Interviewer: What surface of the target does the binder cover?

Designer: The target is a ribosomal subunit interface protein from Bacteroidota, possibly just one domain. The minibinder lies across two helices, one rich in lysine and arginine and the other largely acidic, and reaches nearby loops. Structures and outcomes here are computed rather than measured, with each effect drawn from comparing modelled interfaces.

Interviewer: The target sequence is MKVQMHSVHFDADQKLLDFIQKRLDKLETFYDRVTEGEVILKLNNKDGIANKTVEIKLLVPGATLFSQEDAPSFEAAADAASESLKRQITKHKEKILAH

The starting binder is VDFSALSSREKIISGLRIRAYIKAAKRAGLDRSPAGRRAYALYSDVLRAMDDDELDEFFDAADELD

Predicted complex (target, then binder):
């Protein structure tokens, strides 16, 4: 799928961006009506402990799906965000099929 | 641990085990413990040692477990 990625106040390395792209491409194989994705990567300092935030927005027919996850690594945060979006896609598909 | 020295199968199995450990630690409230933080670092390391084909197989396997 087409994905726009933004890192806030840091330069994300290409391995990380490739990982996130691959993860979202797997969501497209799960639900082929996903059209676009937007990813925001943030570094957060909370109580002196650095956390990483991944926000993902997916465009689907009739809705925009959103997930935000924090973890000690971007890869873990992206995986958790993707898992949340997969559950939202399942609910979206159930609503469509119930009609 | 140098995951780049592992076979593709060993990397995928290690990644799945670490992923499962992290999920269990989150349920138990132990994800911020020293062991939990080490598991997050190992997860990042093993994923970064995978090429595109290995990541593809890994995500298929992880999705089947979810």
């Amino acid at each position: 799928m087409k994905v726009q990625m933004h890192s806030v106040h840091f330069d994300a390395d290409q391995k990380l961006l490739d990982f996130i792209q691959k993860r979202l491409d797997k969501l497209e194989t799960f639900y082929d009506r996903v059209t676009e994705g937007e990813v925001i990567l943030k570094l957060n300092n909370k109580d002196g402990i650095a956390n990483k935030t991944v926000e993902i927005k997916l465009l689907v027919p009739g809705a925009t799906l959103f997930s935000q996850e924090d973890a000690p690594s971007f890869e873990a945060a992206a995986d958790a965000a993707s898992e949340s979006l997969k559950r939202q896609i399942t609910k979206h598909k159930e609503k469509i099929l119930a009609h | 641990v140098d995951f780049s020295a592992l076979s593709s199968r060993e990397k995928i199995i290690s990644g799945l085990r670490i992923r499962a450990y992290i999920k269990a630690a989150k349920r138990a409230g132990l994800d911020r413990s020293p062991a939990g933080r080490r598991a997050y670092a190992l997860y990042s390391d093993v994923l970064r040692a995978m090429d595109d084909d290995e990541l593809d197989e890994f995500f298929d396997a992880a999705d089947e477990l979810d």

What happens when binder Ser44 goes to Arg and Phe59 to Lys?

Designer: Ser44 hydrogen-bonds to target Glu75, and Phe59 rests against target Phe19, Lys22, Arg23 and Lys26. The pair is predicted to weaken binding greatly, leaving no reliable placement. Lysine may be repelled by that positive patch, though neither mutation is isolated.

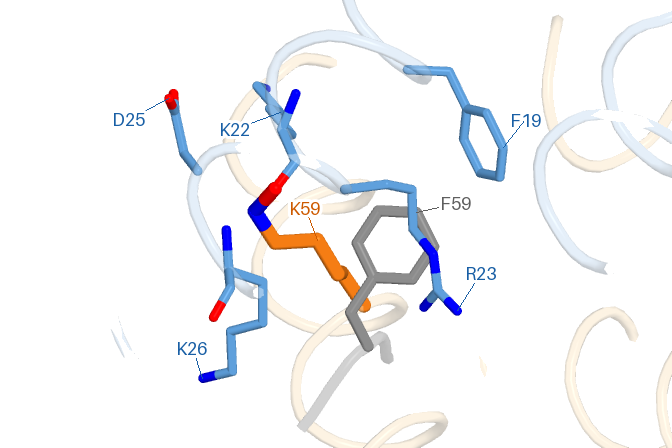
Binder Phe59 to Lys near target Phe19, Lys22, Arg23 and Lys26, with the old side chain gray, the new orange and target residues blue. Each close-up shows one of several predicted models, with close polar atoms joined by dashes; a bond that most other predictions lack is treated as absent in the text.

Interviewer: And Asp56 to Gln, Asp63 to Glu and Asp66 to His?

Designer: These aspartates sit toward the binder's end. Asp56 pairs with target Lys26, Asp63 with Arg23 and Lys86, and Asp66 lies against the like-charged Glu83. The step is computed to be unfavorable. Glu63 keeps both salt bridges and His66 hydrogen-bonds to Glu83, but Gln56 only grazes Lys26. Lost negative charge may contribute.

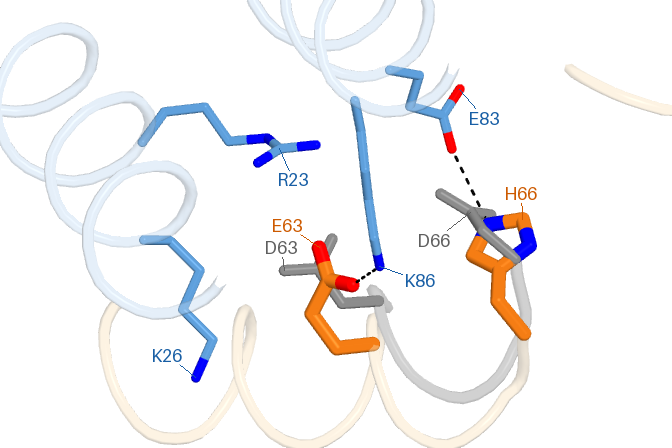
Binder Asp63 to Glu and Asp66 to His, with target Arg23, Lys26, Glu83 and Lys86.

Interviewer: What about Tyr43 to Lys with Asp63 to Glu?

Designer: Tyr43, in the binder's second helix, covers target Ala76 and hydrogen-bonds to Asp79, while Asp63 has its salt bridges. This is predicted to be very harmful, and no dependable pose emerges. Glu63 was compatible with docking before, so I suspect the missing ring.

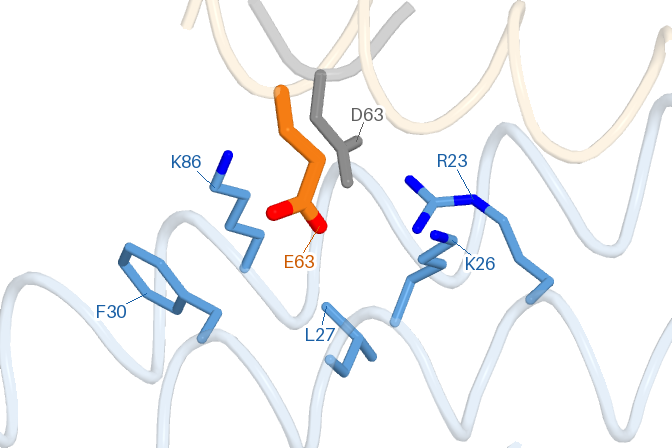
Binder Asp63 to Glu, with target Arg23, Lys26 and Lys86.

Interviewer: Leu55 to Ala?

Designer: Leu55, in the third helix, touches target Phe19. Shortening it is predicted to be harmless, without gain, so the starting design remains the running best. Ala55 just brushes target Lys22, which gains a salt bridge from binder Asp52, perhaps in compensation.

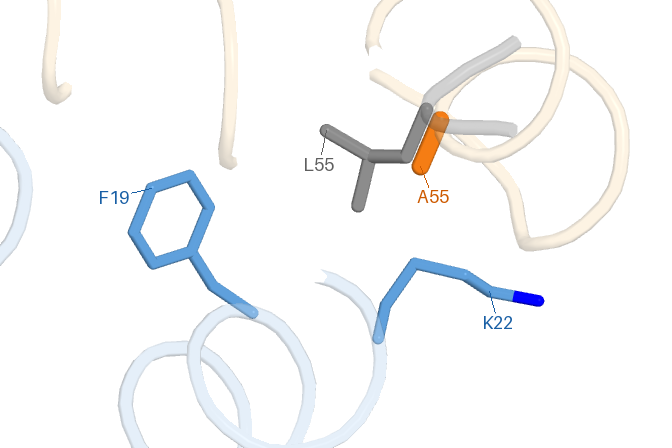
Binder Leu55 to Ala, with target Phe19 and Lys22.

Interviewer: How does Asp56 to Tyr fare?

Designer: It replaces a partner of target Lys26 and is predicted to weaken binding. Tyr56 leans on Lys22 instead, and the binder shifts, separating its Leu47 from target Phe19 and its Ser44 from Glu75. The ring seems hard to accommodate in the original pose.

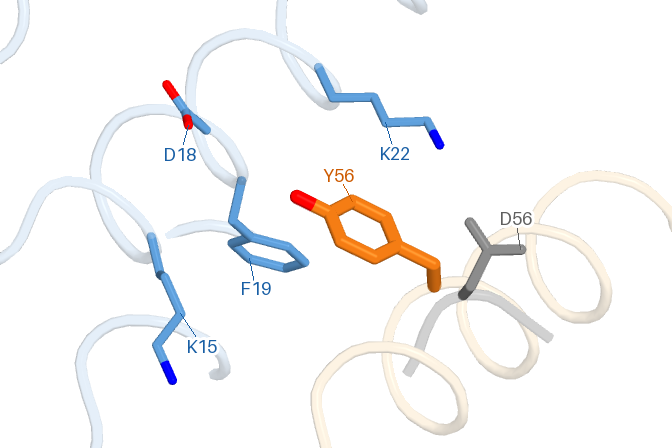
Binder Asp56 to Tyr near target Lys15, Asp18, Phe19 and Lys22, with the old binder laid onto the new pose.

Interviewer: Suppose Ser44 goes to Gln and Asp56 to Gln.

Designer: Their target partners are Glu75 and Lys26, respectively. The step is computed to be neutral. Gln44 keeps the hydrogen bond and reaches target Ser73, while binder Asp66 pairs with Lys86. Those additions may offset Gln56's faint contact with Lys26.

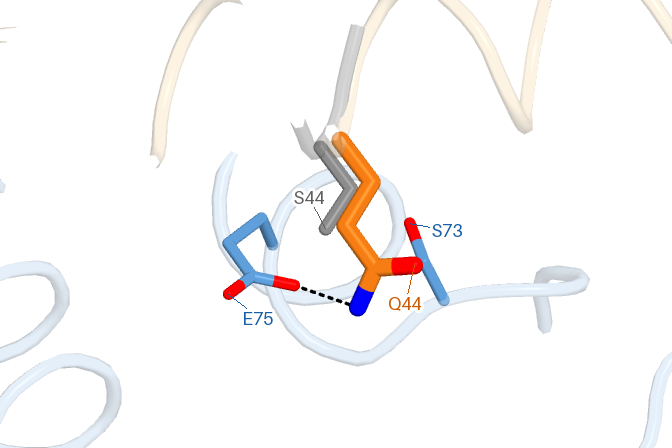
Binder Ser44 to Gln, with target Ser73 and Glu75.

Interviewer: And Phe59 to Ile?

Designer: The ring lies against target Phe19 and the Lys22, Arg23 and Lys26 side chains. The mutation is predicted to strengthen binding and joins the running best. Ile59 keeps those partners, and binder Tyr43 settles against target Glu75 and Asp79, though Asp56 loses its salt bridge to Lys26. A smaller hydrophobic residue may let the helices seat better.

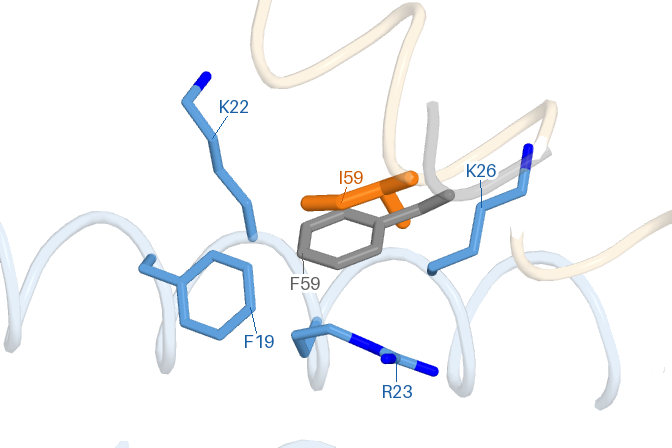
Binder Phe59 to Ile, with target Phe19, Lys22, Arg23 and Lys26.

Interviewer: What does Asp52 to Ser do?

Designer: Asp52, in the third helix, now forms a salt bridge with target Lys22. The swap is predicted to be harmless but isn't kept. Ser52 hydrogen-bonds to the same lysine, which apparently suffices.

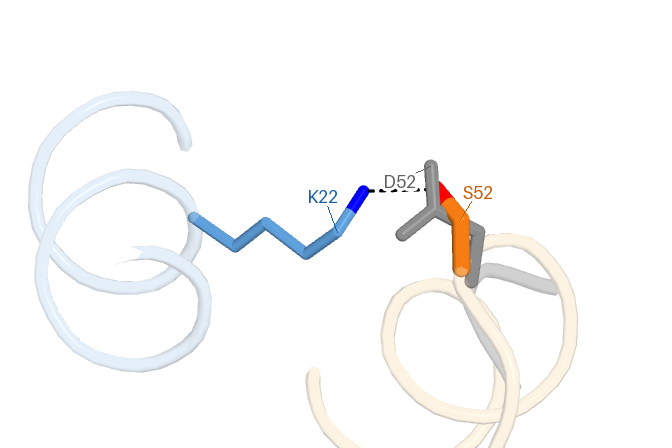
Binder Asp52 to Ser, with target Lys22.

Interviewer: Take Tyr40 to Asp, Leu47 to Trp and Arg48 to Leu.

Designer: Along the second helix, Tyr40 covers target Pro72 and Ala76, Leu47 meets Phe19 and Glu75, and Arg48 pairs with Asp13 and Glu75. Together they are computed to be strongly unfavorable. Asp40 hydrogen-bonds to Ser73 and Trp47 keeps leucine's partners, but Leu48, now against Lys15, cannot make salt bridges. That loss is a plausible cause.

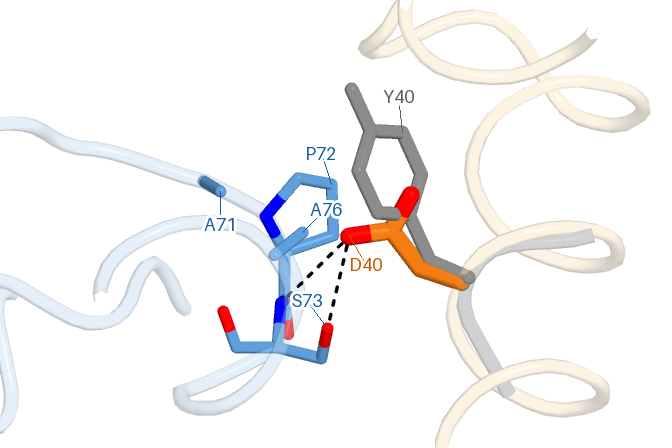
Binder Tyr40 to Asp, with target Ala71, Pro72, Ser73 and Ala76.

Interviewer: How about Val1 to Met, Arg32 to Ser and Tyr43 to Phe?

Designer: Val1 has no lasting target contact, loop residue Arg32 skims target Ile49 and Asn51, and Tyr43 lies over Glu75, Ala76 and Asp79, hydrogen-bonding to the last. The step is predicted to be helpful, and all three carry forward. Met1 and Ser32 make little or no contact, while Phe43 keeps the packing without the hydroxyl. That hydrogen bond looks dispensable, but the contacts don't explain the gain.

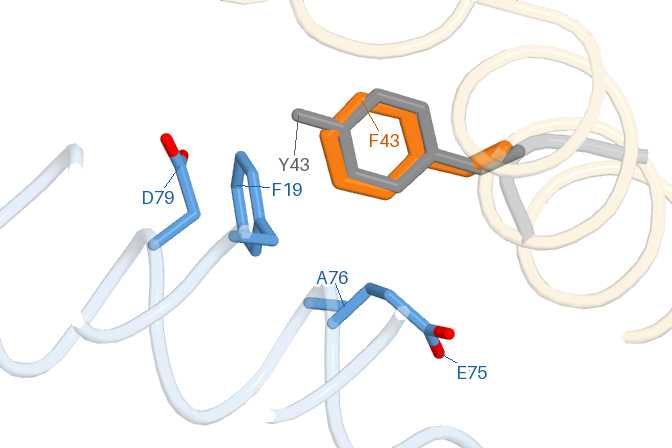
Binder Tyr43 to Phe, with target Phe19, Glu75, Ala76 and Asp79.

Interviewer: And Tyr40 to Ala with Leu55 to Trp?

Designer: Tyr40 touches target Pro72 and Ala76, and Leu55 now touches Lys22. This is computed to be favorable, giving a new running best. Trp55 spreads across target Lys15, Asp18, Phe19 and Lys22. Ala40 stays by Pro72, its backbone hydrogen-bonding to Ser73, and binder Arg37 also meets Pro72. Broader coverage and a closer approach could both contribute.

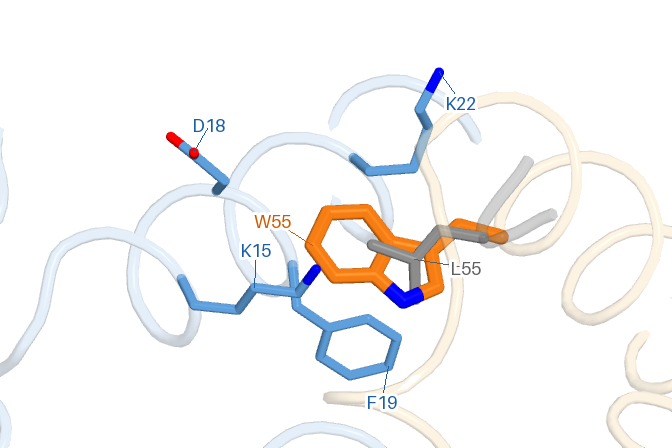
Binder Leu55 to Trp, with target Lys15, Asp18, Phe19 and Lys22.

Interviewer: What follows from Arg19 to Asn and Asp56 to Trp?

Designer: Arg19, in the binder's first helix, pairs with target Asp79, and Asp56 now pairs with Lys22 and Lys26. The step is predicted to weaken binding sharply. The pose shifts, with Asn19 hydrogen-bonding to target Glu83 and Trp56 against Lys26, Leu27, Phe30 and Lys86. The new packing probably cannot repay the lost salt bridges.

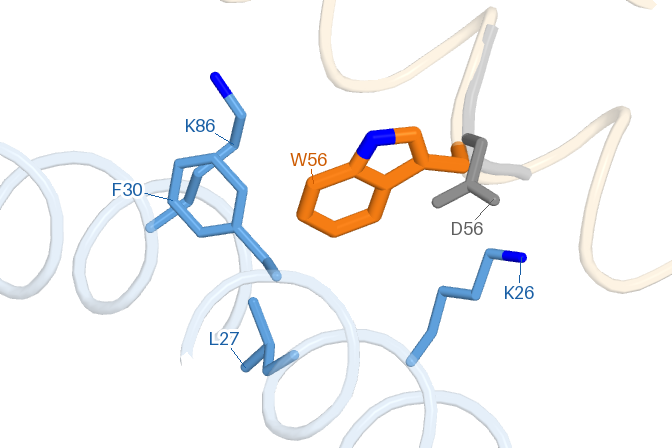
Binder Asp56 to Trp near target Lys26, Leu27, Phe30 and Lys86, with the old binder laid onto the new pose.

Interviewer: Consider Ser44 to Lys, Asp56 to Phe and Ile59 to Asp.

Designer: Ser44 bonds to target Glu75, Asp56 holds the two lysines, and Ile59 lies against Lys22, Arg23 and Lys26. This is computed to be highly unfavorable, with no trustworthy arrangement. Despite the positive surroundings, position 59 may need to cover those side chains' hydrocarbon stems, though any of the mutations could be responsible.

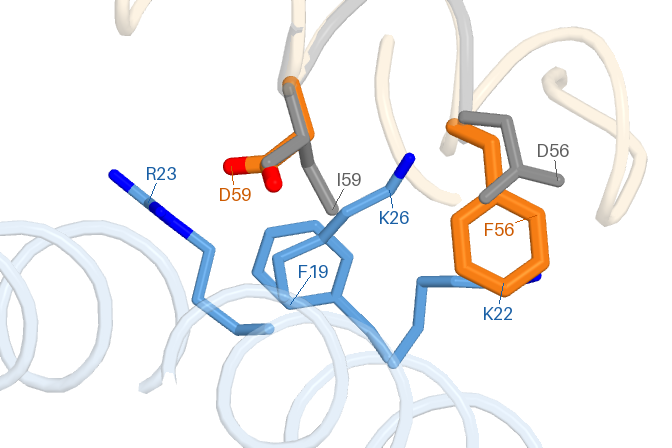
Binder Asp56 to Phe and Ile59 to Asp near target Phe19, Lys22, Arg23 and Lys26, with the variant laid onto the earlier pose.

Interviewer: What if Ile59 returns to Phe?

Designer: Ile59 sits on those same stems. Reversion is computed to be neutral, so isoleucine stays. Phe59 additionally reaches target Phe19, and binder Asp63 regains its salt bridge with Lys86. Isoleucine's earlier edge seems to depend on the surrounding residues.

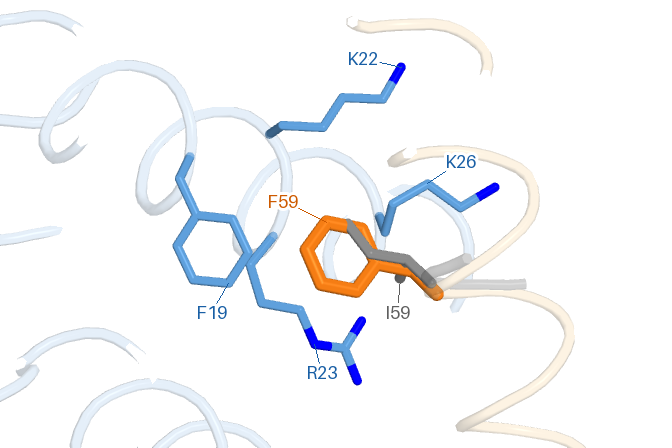
Binder Ile59 to Phe, with target Phe19, Lys22, Arg23 and Lys26.

Interviewer: And Arg19 to Ile, Arg37 to Ile and Asp66 to Glu?

Designer: Arg19 pairs with target Asp79, Arg37 touches Pro72 and hydrogen-bonds to Asn51 and the Ala50 backbone, and Asp66 adjoins Glu83. The combination is predicted to be harmful. Glu66 changes little, while the isoleucines keep some packing but lose the polar links, which likely matter.

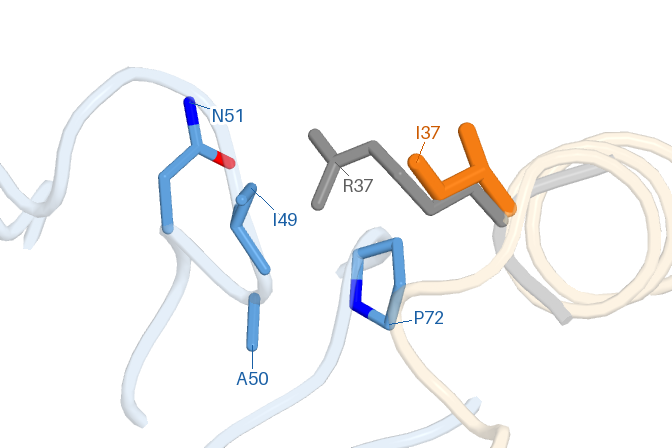
Binder Arg37 to Ile, with target Ile49, Ala50, Asn51 and Pro72.

Interviewer: What about Arg37 to Pro, Ala40 to Gln and Leu47 to Lys?

Designer: Arg37 and Ala40 meet the target around Pro72, and Leu47 contacts Phe19 and Glu75. Binding is predicted to weaken severely, and the placement becomes uncertain. Proline may distort the helix, and lysine may suit Phe19 poorly.

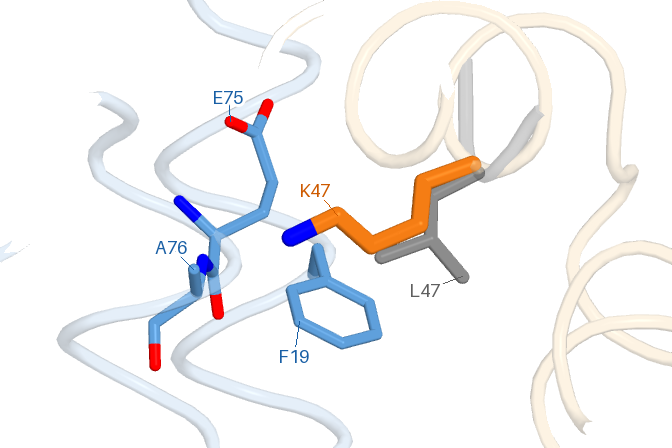
Binder Leu47 to Lys near target Phe19, Glu75 and Ala76, with the variant laid onto the earlier pose.

Interviewer: And Ile22 to Met with Asp60 to Ser?

Designer: Ile22, in the first helix, hardly reaches target Ala76, and Asp60 pairs with Lys26. The step is predicted to be harmless but brings no advance. Met22 contacts Ala76 more fully and Ser60 hydrogen-bonds to Lys26, possibly an even trade.

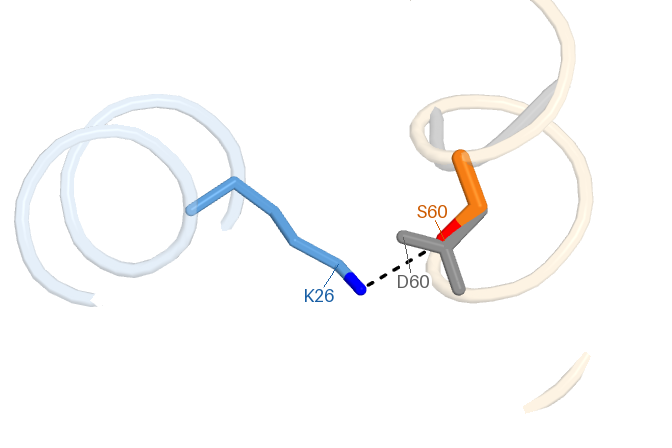
Binder Asp60 to Ser, with target Lys26.

Interviewer: Which design is best overall?

Designer: The one carrying Met1, Ser32, Ala40, Phe43, Trp55 and Ile59. It is predicted to bind much more strongly than the start, with a confidently modelled interface.

Its sequence is MDFSALSSREKIISGLRIRAYIKAAKRAGLDSSPAGRRAAALFSDVLRAMDDDEWDEFIDAADELD

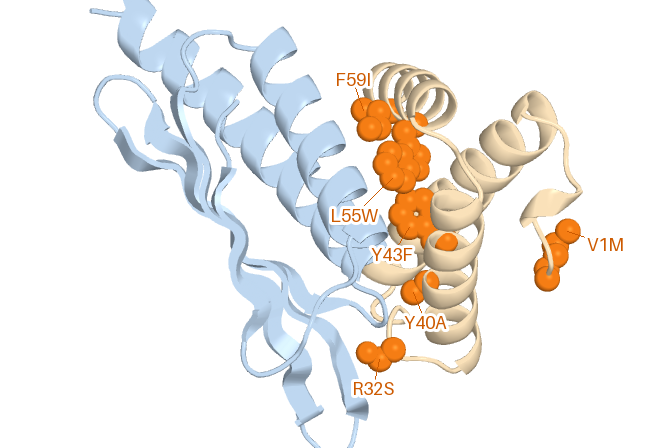
The final complex, with the target pale blue, the binder pale orange and side chains differing from the start as orange spheres.

Interviewer: So what does this target want from a binder?

Designer: The predictions favor a hydrophobic center: binder Phe43 over target Ala76, Leu47 and Trp55 around Phe19, and isoleucine or phenylalanine at 59 against the basic side chains, with small Ala40 beside Pro72. Around it they favor binder Arg19 facing target Asp79, Arg48 facing Asp13 and Glu75, Arg37 reaching Ala50 and Asn51, and Asp56 and Asp63 facing the basic helix. Binder positions 52 and 60 tolerate serine, and 44 suits a neutral hydrogen-bonding residue.

They disfavor aromatic rings at 56, charges at 43, 47 or 59, long basic residues at 44, and removing those arginines. Most of these preferences rest on combined mutations, so individual assignments remain inferences.